Mutating a minibinder against a dinitrogenase iron-molybdenum cofactor biosynthesis protein

The target is a dinitrogenase iron-molybdenum cofactor biosynthesis protein from Thermoproteaceae, possibly a single domain of it.

Target sequence: MKLTVIVDSENRVTGPGEGEYILIYEVNGDAVGLIGKEPNPALQAEMHRGLYALRRVKELGADSLIVSEIGRPGFNLAKSLNLKVYIVPEGVSADDAVKMVISGKVNVANAPTHEHGHHEHGLEFR

Starting binder: SEPREEALREVVERLRDALIREHERTPENPDQLEDMIEQASFILEIGFEDFEFIRSVISYMLSVVRENGIAKELEEIMEEILAIL

All structures and effects on binding described here were computed, and none was tested at the bench.

The first trial was E38A, in the binder's second helix, and it did not appreciably alter predicted affinity. E38 had rested against the target's H48 and P73, while the alanine made no lasting contact with the target. That packing apparently contributed little in the starting design, which stayed on as the working design.

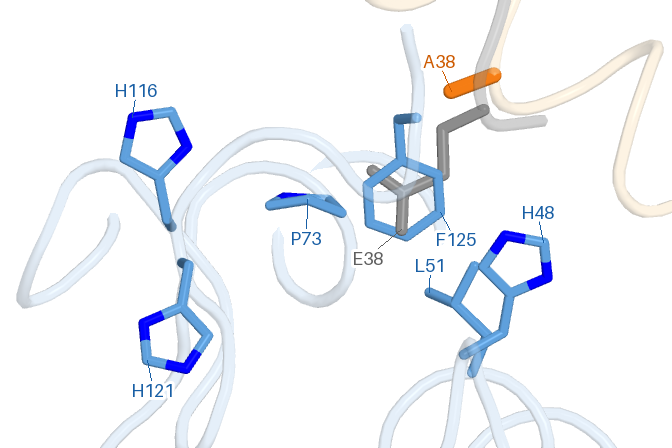
E38A near the target's H48, L51 and P73, with the old side chain in gray, the new one in orange and target residues in blue. Each close-up shows one of several predicted models, with close polar atoms joined by dashes; only those that persist from model to model count as bonds in the text.

P3S and F48V, applied together in the second trial, yielded a binder predicted to be tighter. Binder position 3 is in the first helix and position 48 is in a loop, and neither held a contact with the target before or after. Elsewhere, the binder's D50 gained a salt bridge to the target's R55. The nearby F48V may have let the loop settle differently, but neither mutation was tried alone, so the credit cannot be assigned. Both went into the working design.

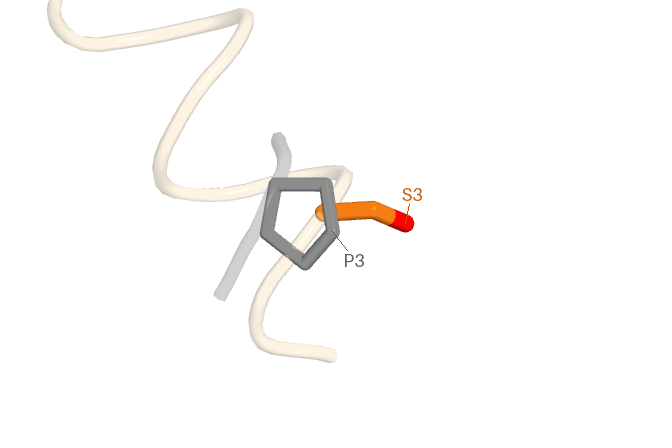
The binder around P3S, with no target residue near enough to be drawn.

With D50Q in the third trial, predicted binding went down. In its loop, D50 had paired with the target's R55 while also lying close to the like-charged E59. The glutamine only grazed those residues. Removing the charge should relieve any repulsion from E59, but it also gives up the salt bridge, and the result suggests that the bridge mattered more. D50 was kept.

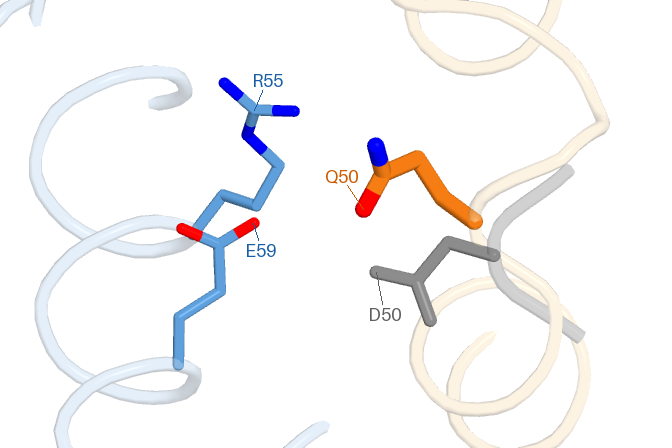
D50Q beside the target's R55 and E59.

The prediction for D31N, the fourth trial, was essentially no change. D31, in the binder's second helix, lay against the target's R72 and formed a salt bridge with it. Asparagine, similar in shape but neutral, kept the packing and lost the bridge. The binder's E34 and D35 also paired with R72 in the starting design, so this particular charge may have been redundant. The mutation was not carried forward.

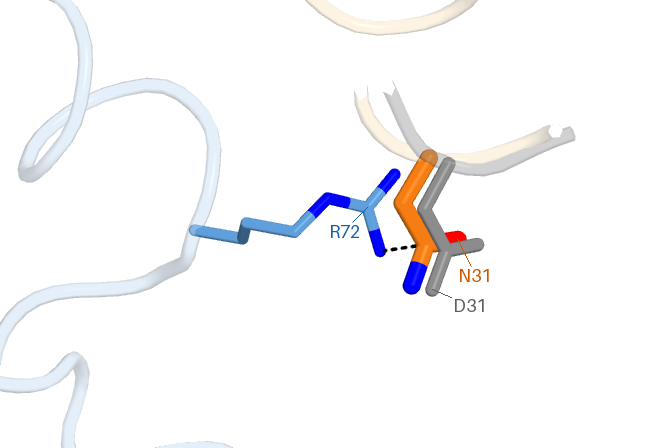
D31N next to the target's R72.

In the fifth trial, the A71S variant's modeled affinity stayed about level with the working design. Neither alanine nor serine at this binder loop position engaged the target. Elsewhere, the binder's Y60 picked up a hydrogen bond to the target's K79, and the binder's D31 came near the like-charged E115 of the target. These shifts may have offset each other or simply been too minor to matter. A71 stayed.

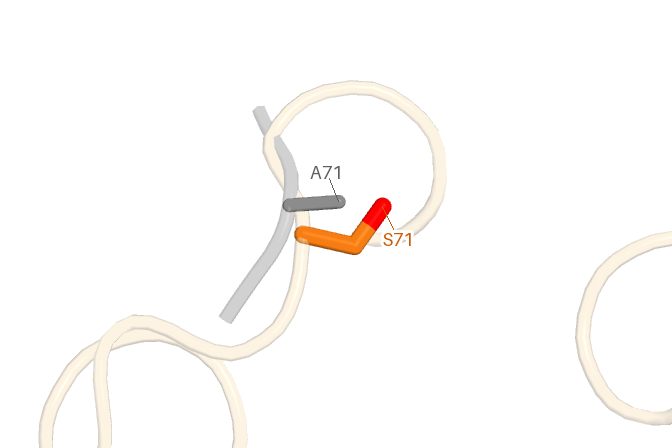
The site of A71S, where no target residue is within drawing range.

E2P, the sixth trial, seemed to leave predicted affinity intact. Position 2 is at the start of the binder's first helix and had no stable contact with the target as either residue. Proline is usually tolerated in a helix's first turn, where its missing backbone NH is not needed for helical hydrogen bonding, which may explain the indifference. The working design kept E2.

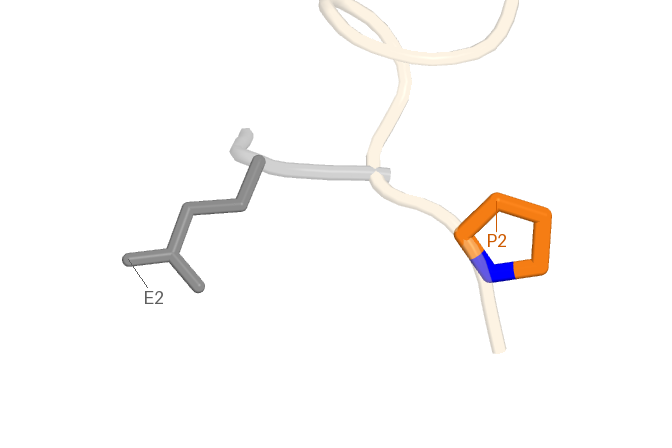
E2P with the old binder overlaid on the new pose and no target residue close enough to show.

The seventh trial's Q39F, within the binder's second helix, increased predicted affinity. Q39 had made a hydrogen bond to the target's S80. The phenylalanine gave that up and nestled against L51, P73, N76 and L77 of the target. This patch is largely nonpolar, and covering it with an aromatic ring plausibly pays better than a hydrogen bond for which water can compete.

There were side effects too. The binder's D35 began to pack against the target's P73, the binder's E45 lost its hydrogen bond to the target's H48, and the binder's D31 sat near the target's E115. F39 became part of the working design.

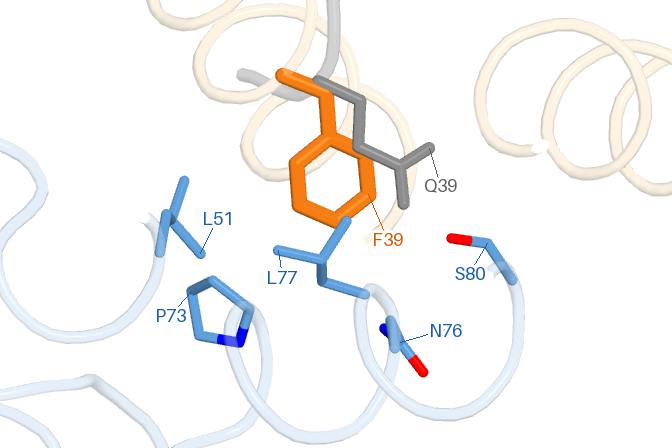
Q39F among the target's L51, P73, N76, L77 and S80.

The eighth trial combined E38D and E45F, both in the second helix, and produced a binder predicted to be much looser. By now, the working design's E38 was hydrogen bonded to the target's H48 and packed against H48, L51 and P73. Aspartate, one carbon shorter, only skimmed those residues and the target's R126. The binder's E45 had both hydrogen bonded to and leaned on the target's Y52, whereas F45 lay against H48 and Y52 without that bond. The binder's D35 also lost its packing on the target's P73.

Short reach at position 38 is an incomplete explanation, since alanine had been tolerated there, albeit in the starting design. The pair could not show how much each mutation cost, and neither was kept.

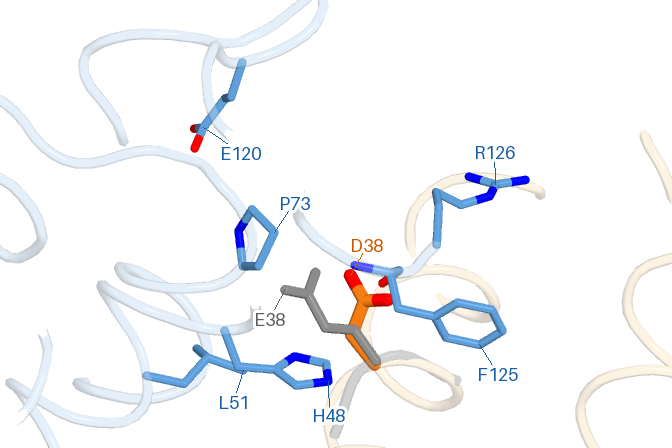
E38D with the target's H48, L51, P73 and R126 nearby.

The ninth trial repeated D31N, now with F39 present, and predicted binding stayed put. The asparagine again kept its packing against the target's R72 without the salt bridge, and this time it also removed a like-charge encounter with the target's E115. Getting the same answer in both backgrounds suggested that position 31 did not need a negative charge. The working design was unchanged.

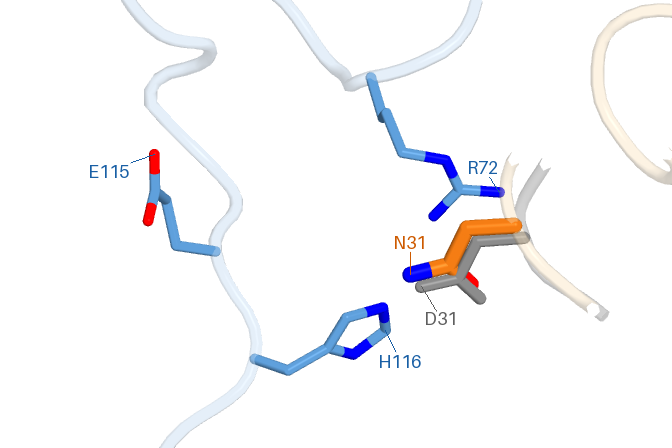
D31N shown with the target's R72, E115 and H116.

For E38L with F42V, the tenth trial, the computed verdict on binding was a large loss. Leucine at binder position 38 still touched the target's H48 and P73, but lost the hydrogen bond to H48 and the contact with L51. One helical turn along, the binder's F42 had spanned the target's H48, L51, Y52 and R55, and valine reached only L51.

Valine is much smaller than phenylalanine and, being branched at the beta carbon, less comfortable in a helix. Losing the ring's broad coverage is therefore a likely cause, though F42V was never tested separately and E38L may have contributed. Both mutations were dropped.

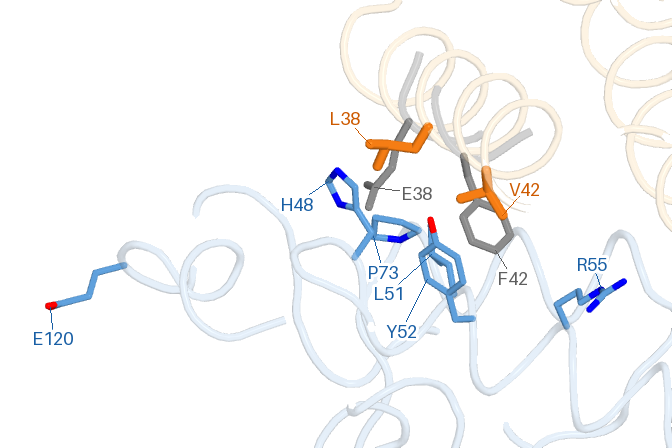
E38L and F42V facing the target's H48, L51, Y52, R55 and P73.

In the eleventh trial, the P27S variant's predicted affinity rose above that of the working design. Position 27 lies in a binder loop ahead of the second helix, and neither proline nor serine made a steady contact with the target. Serine allows more backbone freedom, which might help that helix sit well, but the contacts do not explain the result. S27 joined the working design.

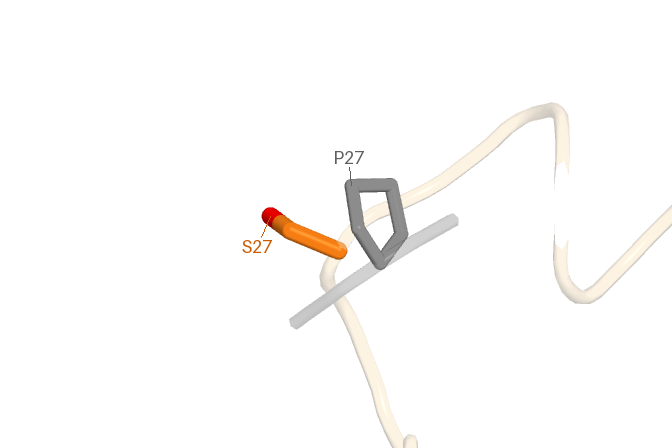
The binder around P27S, too far from the target for any of its residues to be drawn.

E45L, the twelfth trial, appeared to preserve modeled affinity. The binder's glutamate had packed against the target's Y52 and hydrogen bonded to it, and leucine retained only the packing. Leucine suits a helix and offers a nonpolar surface to the tyrosine ring, so either the hydrogen bond was worth little or the greasier contact made up for it. E45 remained in place.

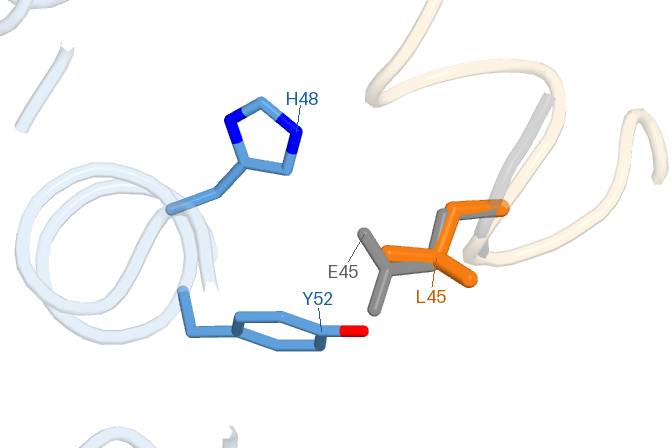
E45L alongside the target's H48 and Y52.

In the thirteenth trial, changing the binder by D31Y made no real difference to predicted affinity. The tyrosine gave up the salt bridge to the target's R72 but still lay against that residue, and it also reached the target's H116. As with asparagine, losing the charge carried no evident cost, and the extra bulk brought no net benefit. D31 was retained.

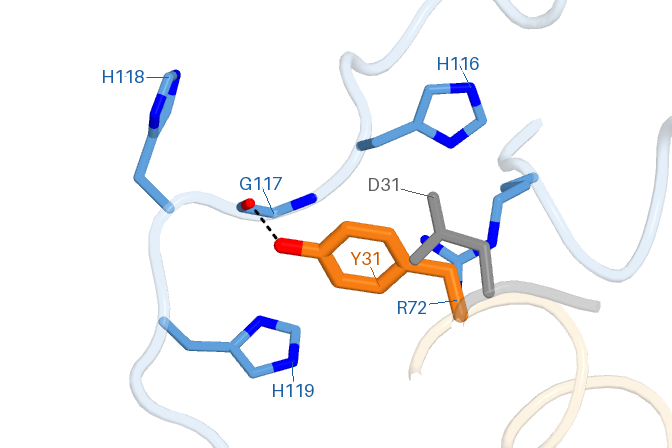
D31Y near the target's R72 and H116 through H119.

E38Q, in the fourteenth trial, gave a binder predicted to be about equivalent to the working design. The glutamine stayed against the target's H48 and P73, without the glutamate's hydrogen bond to H48 or its contact with L51. The binder's E45 also lost its hydrogen bond to the target's Y52. Neither bond looked essential, then. Leucine had made the same contacts at position 38, which indirectly strengthens the suspicion of F42V in the tenth trial. The working design kept E38.

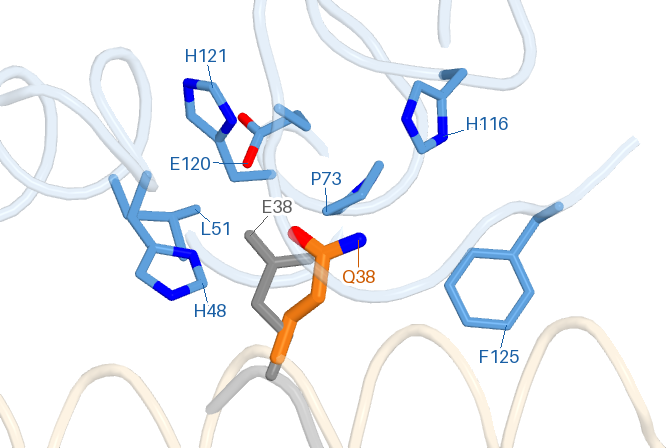
E38Q close to the target's H48, L51 and P73.

When D31P and D35K were made together in the fifteenth trial, predicted binding went down sharply. Both aspartates, in the binder's second helix, had packed against the target's R72 and formed salt bridges with it. D35 had also touched the target's P73 and hydrogen bonded to its N76. The variant could not be placed on the target reliably, so there were no new contacts to interpret.

Lysine at 35 would set a positive charge against an arginine, and proline at 31 could distort the helix. Since asparagine and tyrosine were tolerated at 31, losing that charge alone is an unlikely cause. The trial did not separate the two mutations, and both were discarded.

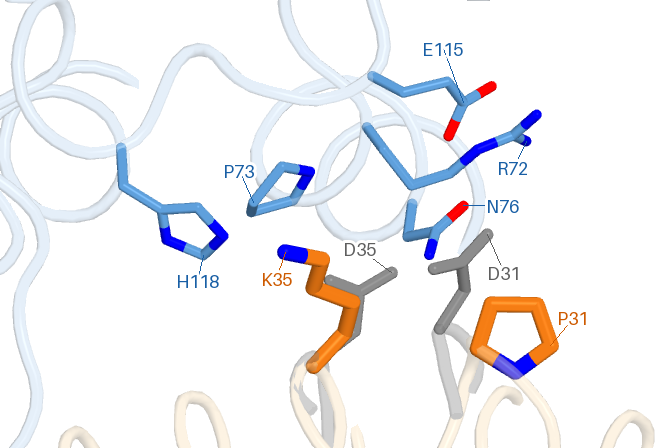
D31P and D35K with the target's R72, P73 and N76.

The call for E45F alone, the sixteenth trial, was a loss of predicted binding. Where the binder's E45 had packed against and hydrogen bonded to the target's Y52, the phenylalanine left Y52 and lay against the target's M47 and H48. Leucine had lost the hydrogen bond without penalty, so a poor fit of the larger, rigid ring is the more likely problem. That could also account for part of the drop in the eighth trial, even though the ring still touched Y52 there. E45F was not adopted.

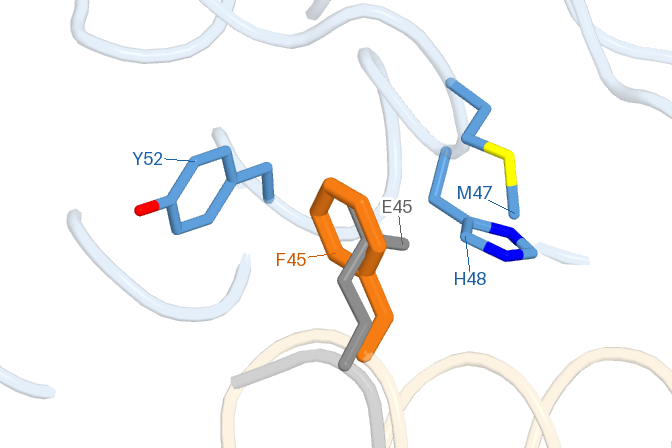
E45F with the target's M47, H48 and Y52.

The best design overall was the one reached in the eleventh trial, carrying P3S, P27S, Q39F and F48V. It was predicted to bind far better than the starting binder, and its interface was modeled with confidence.

Final binder: SESREEALREVVERLRDALIREHERTSENPDQLEDMIEFASFILEIGVEDFEFIRSVISYMLSVVRENGIAKELEEIMEEILAIL

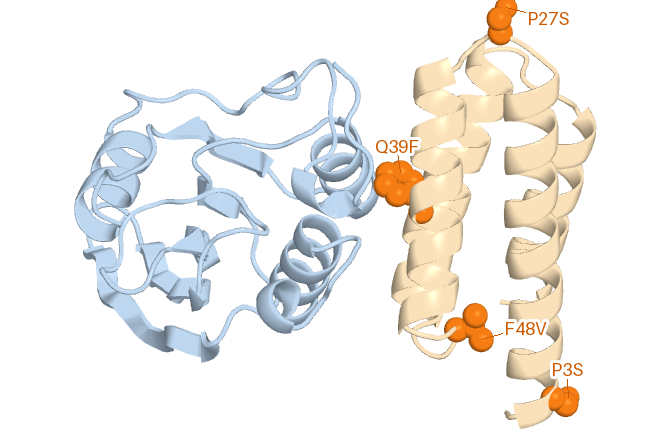
The whole final complex, with the target in pale blue, the binder in pale orange and the side chains that differ from the start as orange spheres.

For this target, the predictions favor a helix that combines aromatic packing with well-placed acids. The clearest case is phenylalanine at binder position 39, covering the target's L51, P73, N76 and L77. The binder's F42, across the target's H48, L51, Y52 and R55, also looks worth keeping, although it was only changed as part of a pair. The binder's I46, F53 and Y60 extend the packing from the target's Y52 and R55 over to L77, L81, N76, K79 and S80, but were never varied.

Among the binder's acids, the predictions favor D50 opposite the target's R55 and, less directly, D35 opposite its R72, which the untested E34 also engages. Binder position 31 tolerated asparagine or tyrosine, position 38 glutamine or, in the starting design, alanine, and position 45 leucine. Away from the interface, S27 and the pair S3 and V48 were favored for reasons that remain uncertain. The predictions argue against glutamine at 50 and phenylalanine at 45, and against the combinations E38D with E45F, E38L with F42V, and D31P with D35K.